The starting design was a 117-residue nanobody set against the strands and loops of an integron gene cassette protein from Gammaproteobacteria. All structures and binding effects described here were computed, not measured.

Target: MSISLFLEVEVGSSFEAVLQALDSIQVAYSDDLDKLQGYLPASNTGFGFRIVEPSEAVVAEGLEAEWRMGLLGSFHFRASGFECAWEEICRFIKRYAAVCESRFVLSFQFESIYAARFEQDLIFPDPAAP

Starting design: QVQLVESGGGLVQAGGSLRLSCAASGITSIFASMAWYRQDPGKQRALVARINMFGGAKYDDSVKGRFTISRDNAKNTVHLQMNSLKPEDTAVYYCNALDMLDIEFYWGQGTQVTVSS

Here is the predicted structure of the unmutated complex.
Amino acid sequence: MSISLFLEVEVGSSFEAVLQALDSIQVAYSDDLDKLQGYLPASNTGFGFRIVEPSEAVVAEGLEAEWRMGLLGSFHFRASGFECAWEEICRFIKRYAAVCESRFVLSFQFESIYAARFEQDLIFPDPAAP
Amino acid sequence: QVQLVESGGGLVQAGGSLRLSCAASGITSIFASMAWYRQDPGKQRALVARINMFGGAKYDDSVKGRFTISRDNAKNTVHLQMNSLKPEDTAVYYCNALDMLDIEFYWGQGTQVTVSS
């Protein structure tokens, strides 16, 4: 059984900050250079990031953001590997928050929020059921 | 290849109802998100309603209380129940879906909705 976490990032974001935050140095780009993908090294979590143009309203449930999404990321892994994947994803999120000012939300398949920057501070809401 | 096909559009008098349907083919999994957009001549497509795979829905303020989005995951379909229609609801309506694995947005061809006064 597989799980995806989706990262929605405010318009104006680029792959530069994503690349700085990733542990992996091996990424594959799409032909249009608007999507990149790879694997996190410890958990072998699959990641993908794409530019969203034109921008979209934030999809995650329970959030009425005033900002628009311009970059969409995904982290895909087996449910049995959740602990290792989450550690690596959290490391990415903390690095990402340190290298850019973009607002963002990380959600379990657009439902429960697992991490966010709504204003200026990175938050990890209390664990919700998956 | 994924294809989305809308149906259910047409001409209706103000105050009437229509039900739009969108059927997906060529998908091997489930869409993480499905939505309805509208397009007015000379304008960009605008979100009308969106629904995630768990049934959580979001609506544009102009349609809250009048329109209801729903989806059937077993059939890979999404519907828009449009009640209390107004002439200002006249537009081409497009189905949209986000695939969970390839993070691609897919679009239908659109269906015309015309509301006469």

Numbering runs sequentially along each chain, without an antibody scheme. The binder's CDR3 loop lay along the target's strands, where its Glu104 formed salt bridges with target Lys35 and Arg50. CDR2 faced the target's loops, with the binder's own Arg50 paired with target Glu56 and binder Lys58 hydrogen-bonding to loop backbone. In CDR1, Ala32 rested on target Phe6 and Phe110.

The first variant was Leu101→Ile + Phe105→Tyr, in CDR3. The leucine had touched target His76, and the phenylalanine target Val52 and Leu72. According to the structural model, the pair increased binding, and both swaps were kept. Ile101 stayed on target His76, Tyr105 lay against target Arg50, and binder Met100 gained a backbone hydrogen bond to target Ser4. Tyrosine's more polar ring may suit a charged neighbour, though neither swap was tested alone.

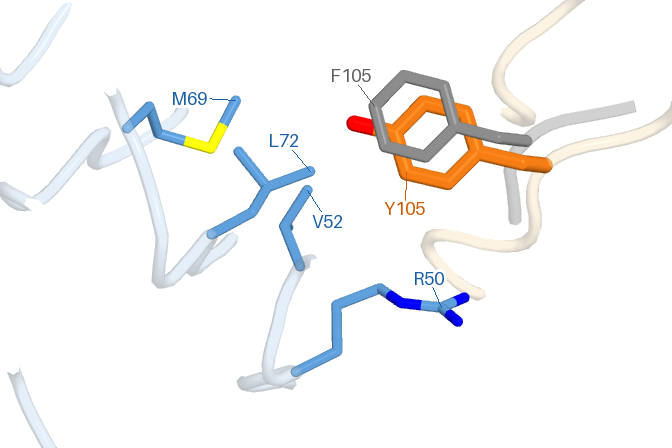
Phe105→Tyr, with the old side chain gray, the new one orange, and target Arg50, Val52, Met69 and Leu72 blue. The close-ups each come from a single predicted structure, whose polar contacts are dashed; the text counts only contacts that most of the models share.

Next came Asn52→Ile + Phe54→Leu + Ile103→Val. In CDR2, Asn52 had hydrogen-bonded to target Glu111 and the Phe110 backbone, while Phe54 touched target Phe108, Gln109 and Glu111. In CDR3, Ile103 had covered target Lys35 and Gly48 through Arg50. This variant was predicted to associate more readily and became the best design so far, carrying all five swaps forward. Ile52 nestled against target Glu61, Phe110 and Glu111, while Leu54 retained only Glu111. Val103 kept the old contacts and added target Leu72, Gly73 and Ser74. The smaller valine may have seated more closely, but the three swaps share the credit.

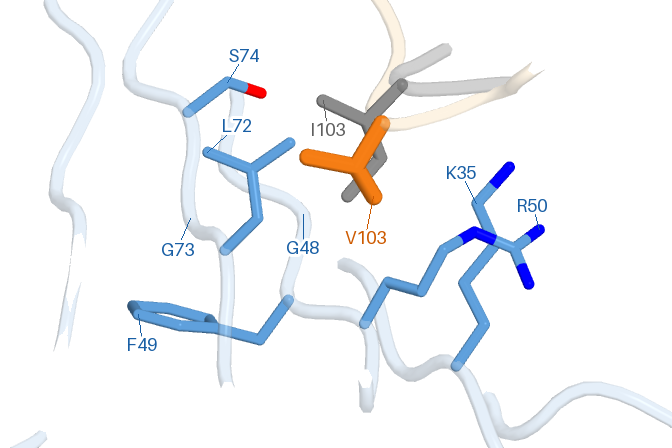
Ile103→Val among target Lys35, Gly48 through Arg50, and Leu72 through Ser74.

Ile52→Arg + Met100→Glu replaced that CDR2 isoleucine and a CDR3 methionine that touched target Gln109 and Ser4. Relative to the best design so far, this made a far poorer predicted binder. Arg52 formed salt bridges with target Glu61 and Glu111, and Glu100 met target Ser4, Phe6 and Ser74. Stripping water from charges beside aromatic rings may have cost more than the new bonds repaid.

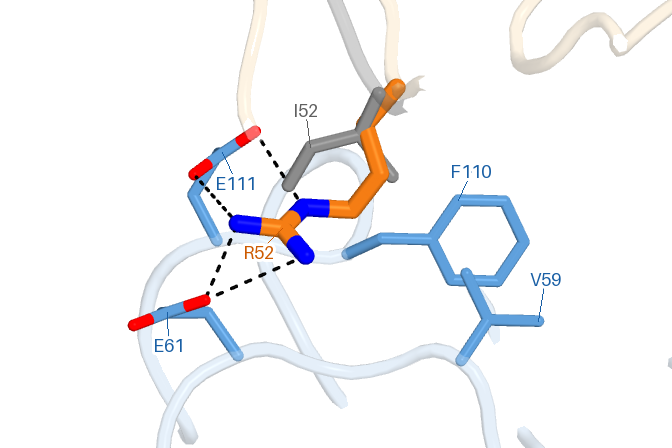
Ile52→Arg beside target Val59, Glu61, Phe110 and Glu111.

Ser33→Phe + Met100→Glu + Glu104→Leu changed a CDR1 serine with no steady partner, the methionine, and the glutamate bridging target Lys35 and Arg50. Modelled binding fell sharply. Phe33 reached target Val59 and Phe110, but Leu104 only grazed target Arg50, and binder Arg50 lost its bridge to target Glu56. The missing charge pairs probably contributed.

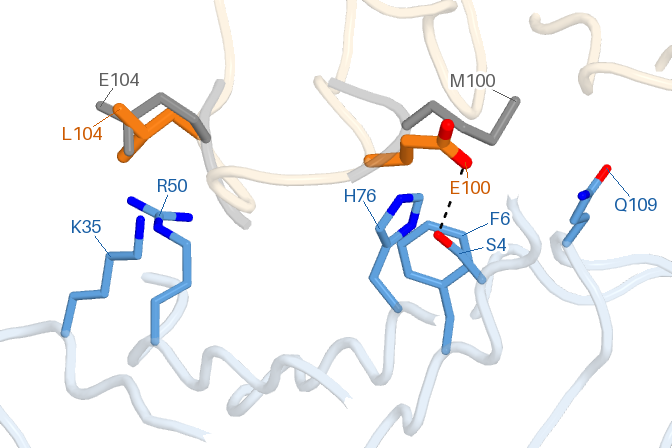
Met100→Glu and Glu104→Leu with target Ser4, Phe6, Lys35 and Arg50.

Val103→Leu + Glu104→Leu altered the valine on the target's strands and its salt-bridging neighbour. The variant was expected to associate much less readily. Leu103 gained target Phe6 but left Lys35, Phe49 and Gly73. Leu104 touched target Leu33 and Arg50, yet nonpolar contact was probably a poor substitute for an acid facing two positive charges.

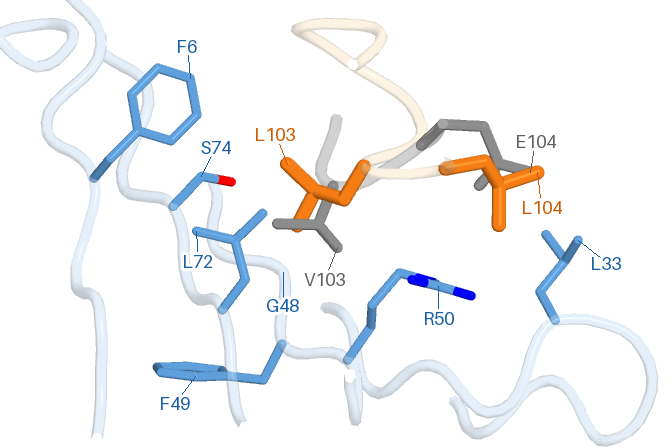
Val103→Leu and Glu104→Leu near target Phe6, Leu33, Arg50 and Leu72.

Ser33→Phe + Met100→Glu replaced the unengaged serine and the methionine on target Gln109, leaving binder Glu104 intact. The result was a much weaker predicted binder. Phe33 again met target Val59 and Phe110, while Glu100 sat on target Ser4 and Phe6. This pair therefore sufficed for a large loss without any swap at 104, whether through added bulk, misplaced charge or both.

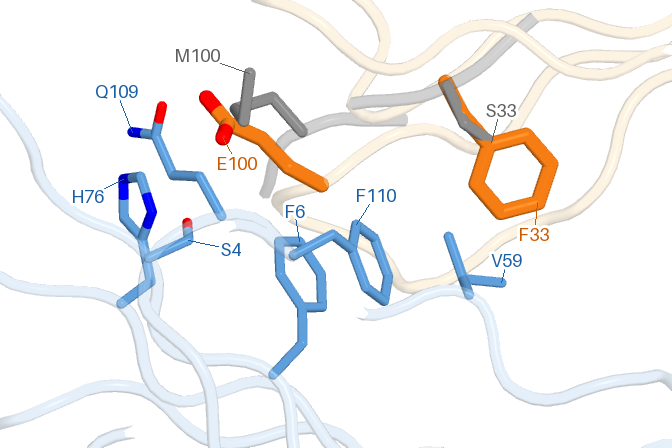
Met100→Glu and Ser33→Phe with target Ser4, Phe6, Val59 and Phe110.

Met100→Glu + Val103→Leu changed the CDR3 contacts with target Gln109 and the strand around target Phe49. In the model, binding decreased, though less steeply than with the previous variant. Glu100 again lay by target Phe6, and Leu103 lost target Lys35, Leu72 and Gly73. The longer side chain touched less, suggesting that shape mattered more than size.

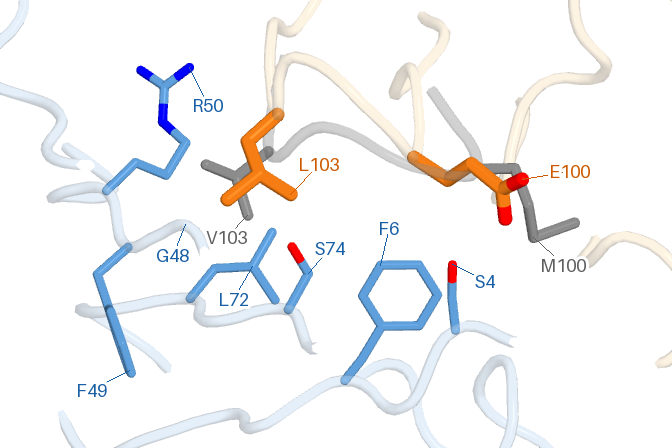
Val103→Leu and Met100→Glu against target Ser4, Phe6, Phe49 and Ser74.

Ile52→Arg + Gly56→Ser changed two CDR2 residues, the isoleucine against target Phe110 and a glycine that brushed target Glu61. Predicted association was far less favorable. Arg52 bridged to target Glu61 and Ser56 bonded to target Glu111, but binder Lys58 lost its hydrogen bonds to the backbone of target Val59 and Ala60. New polar contacts may simply have displaced established ones.

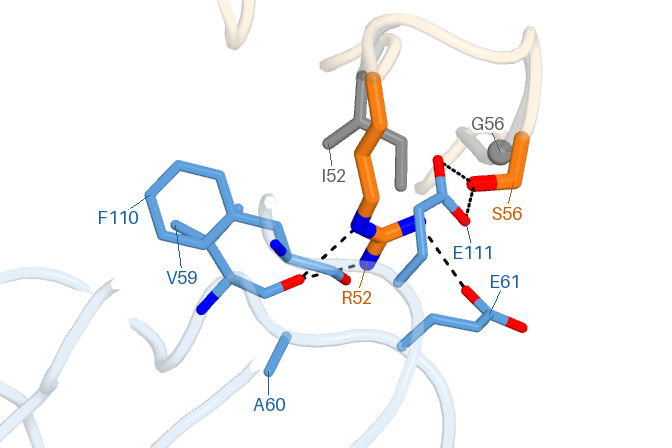
Ile52→Arg and Gly56→Ser beside target Val59, Ala60, Glu61 and Glu111.

Ile52→Arg + Val103→Asn put polar groups where nonpolar ones had met target Phe110 and the strands. This made a far poorer binder in the prediction. The model could not place it reliably, so its contacts offered no explanation, although losing two hydrophobic anchors is a plausible one.

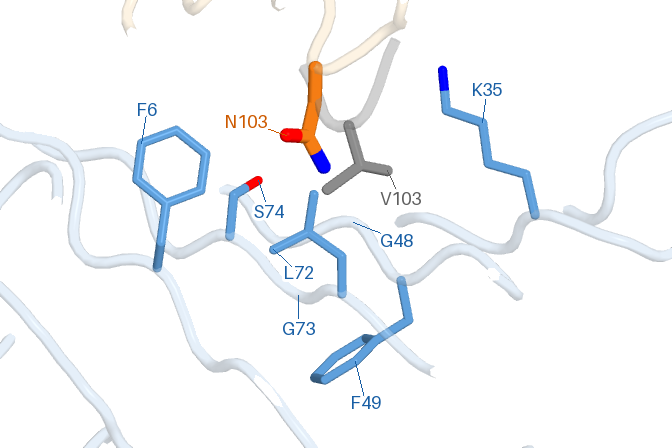
Val103→Asn, laid onto the earlier design's pose, near target Phe6, Phe49, Leu72 and Ser74.

Gly56→Leu + Asp102→Leu replaced residues in only faint contact, the glycine with target Glu61 and the CDR3 aspartate with target Lys35 and Ser74. Computed binding was essentially unaffected, and the swaps were not kept. Leu56 took over the contact with target Glu61 from binder Ile52, Leu102 hardly reached target Lys35, and binder Lys58 lost bonds to the target backbone. Gains and losses may have cancelled.

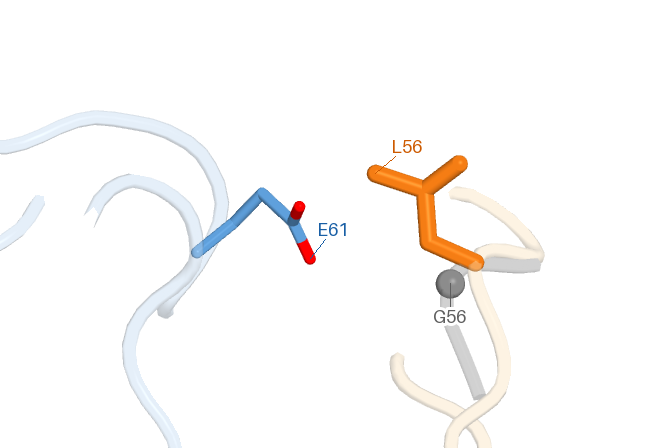
Gly56→Leu next to target Glu61.

Ile52→Arg + Gly56→Ser + Met100→Glu changed the CDR2 pair near target Glu61 along with the methionine on target Gln109. The variant was predicted to associate far less readily. Arg52 bonded to the target backbone without forming a salt bridge, Glu100 lay against target Phe6, and binder Lys58 again let go of target Val59 and Ala60. Both new charges may have been poorly compensated.

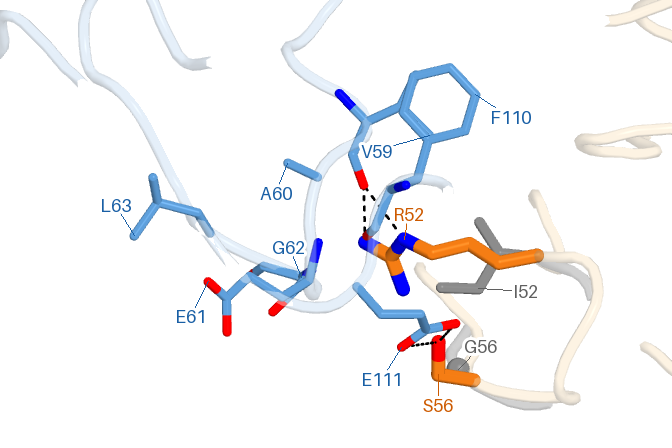
Ile52→Arg and Gly56→Ser with target Val59 through Leu63, Phe110 and Glu111.

Ser33→Phe + Gly56→Ser + Met100→Glu combined the same methionine swap with two at positions that had little target contact. It gave a much poorer modelled binder. Phe33 reached target Val59 and Phe110, and Ser56 bonded to target Glu61. Glu100 took over binder Ile101's backbone bond to target Ser74, while binder Val103 lost target Lys35 and Phe49, hinting that CDR3 had shifted.

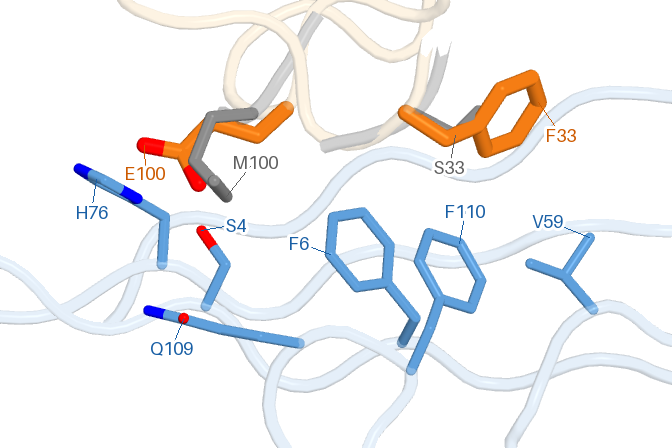
Met100→Glu and Ser33→Phe near target Phe6, Val59, Gln109 and Phe110.

Arg50→Lys + Met100→Val replaced the binder arginine that met target Glu56 and Val59, and the methionine by target Ser4 and Gln109. According to the model, binding dropped greatly, and no dependable pose emerged. Lysine keeps the charge but lacks arginine's forked hydrogen-bonding tip, and valine lacks methionine's reach, so either could have mattered.

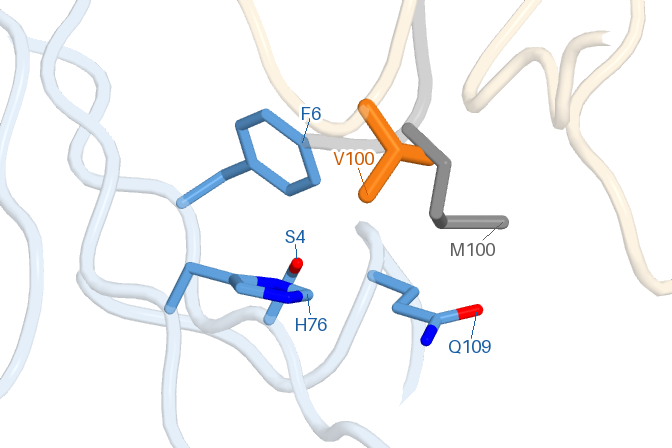
Met100→Val with target Ser4, Phe6, His76 and Gln109.

Leu98→Phe + Glu104→Thr changed a CDR3 leucine resting on target Leu72 and Phe110, and the glutamate paired with target Lys35 and Arg50. Association was predicted to be far weaker. The placement was again too uncertain to read contacts from, leaving crowding at 98 and lost charge at 104 as guesses.

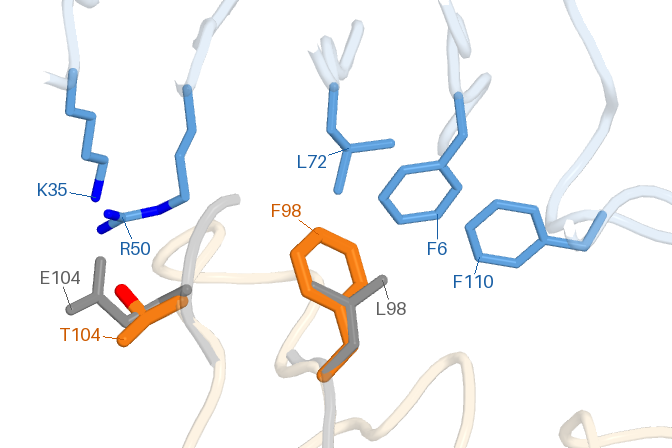
Leu98→Phe and Glu104→Thr, laid onto the earlier design's pose, with target Lys35, Arg50, Leu72 and Phe110.

Ser33→Phe + Ile52→Arg + Val103→Leu enlarged the free serine, the isoleucine on target Phe110 and the valine on the strands. Against the best design so far, this was a far poorer predicted binder. Phe33 and Arg52 both pressed on target Val59 and Phe110, and Leu103 reached target Phe6. Binder Lys58 lost its bonds to target Val58 and Val59, possibly because that loop had become crowded.

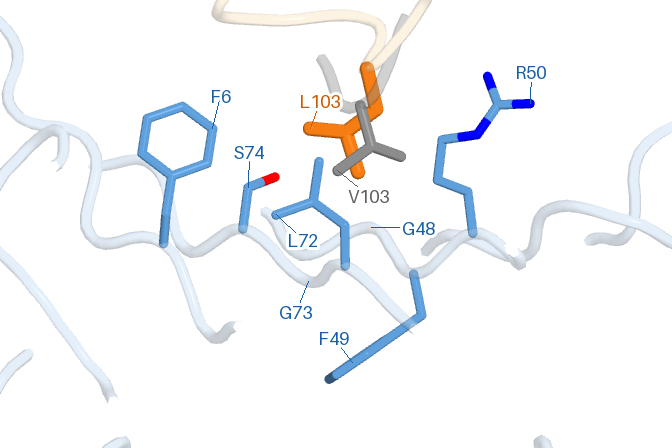
Val103→Leu among target Phe6, Phe49, Arg50, Leu72 and Ser74.

Ala32→Thr + Ile101→Tyr + Asp102→His replaced the alanine on target Phe6 and Phe110, the isoleucine on target His76 and Ser74, and the loosely engaged aspartate. Computed binding decreased sharply. Thr32 kept the same partners, Tyr101 stayed on target His76 without the backbone bond to Ser74, and His102 made only glancing contact. Binder Val103 also left target Ser74, but these modest changes did not explain so large a drop.

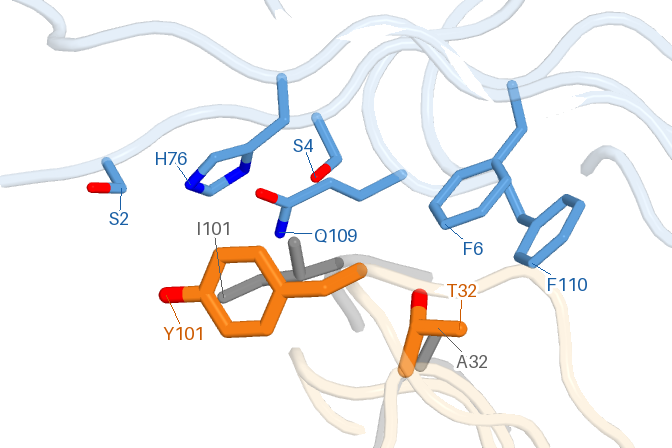
Ile101→Tyr and Ala32→Thr with target Ser4, Phe6, His76 and Phe110.

Ile52→Leu + Leu54→Phe + Tyr105→Ala changed two residues touching target Glu111 and the tyrosine on target Arg50 and Leu72. The variant was expected to associate much less readily. Leu52 lost target Glu111, Phe54 kept it, and Ala105 scarcely reached target Arg50. Removing the tyrosine ring probably contributed, as may the loss of binder Lys58's bonds to the target backbone.

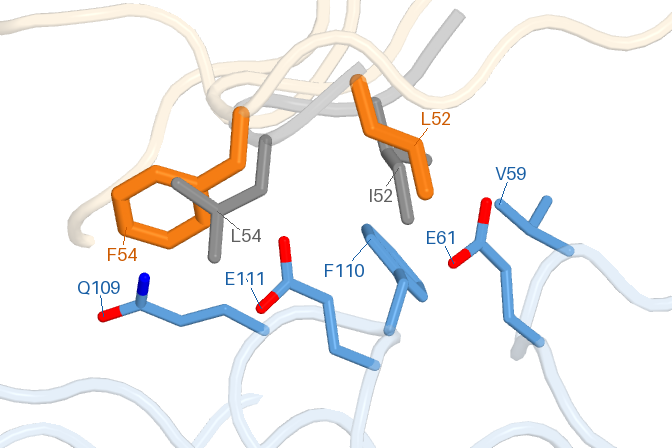
Ile52→Leu and Leu54→Phe beside target Glu61, Gln109, Phe110 and Glu111.

The best design overall was the second variant, carrying Asn52→Ile + Phe54→Leu + Leu101→Ile + Ile103→Val + Phe105→Tyr. It was predicted to bind far better than the start, with a confidently modelled interface.

Final design: QVQLVESGGGLVQAGGSLRLSCAASGITSIFASMAWYRQDPGKQRALVARIIMLGGAKYDDSVKGRFTISRDNAKNTVHLQMNSLKPEDTAVYYCNALDMIDVEYYWGQGTQVTVSS

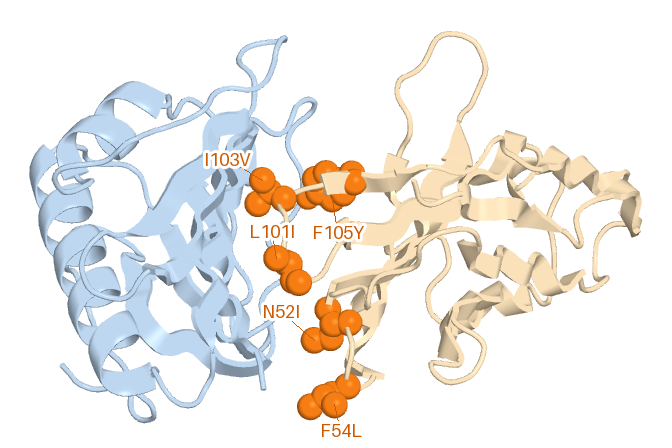
The final complex, with the target pale blue, the binder pale orange, and side chains that differ from the start as orange spheres.

For this target, the predictions favored compact nonpolar side chains framed by a few charge pairs. On the binder, that meant valine at 103 against the strands, isoleucine at 52 and leucine at 98 on target Phe110, and leucine at 54, isoleucine at 101 and tyrosine at 105 alongside. They also favored keeping binder Ala32 and Met100, along with three polar anchors: Glu104 facing target Lys35 and Arg50, binder Arg50 and Tyr37 facing target Glu56, and Lys58 on the target's loop backbone.

The predictions disfavored variants with arginine at binder position 52, glutamate at 100, phenylalanine at 33, leucine or asparagine at 103, or no acid at 104, while leucines at 56 and 102 were tolerated together. Because swaps always came in groups, these preferences describe combinations rather than proven single effects. Extra hydrogen bonds and salt bridges did not by themselves improve predicted binding, and they often came at the expense of existing contacts.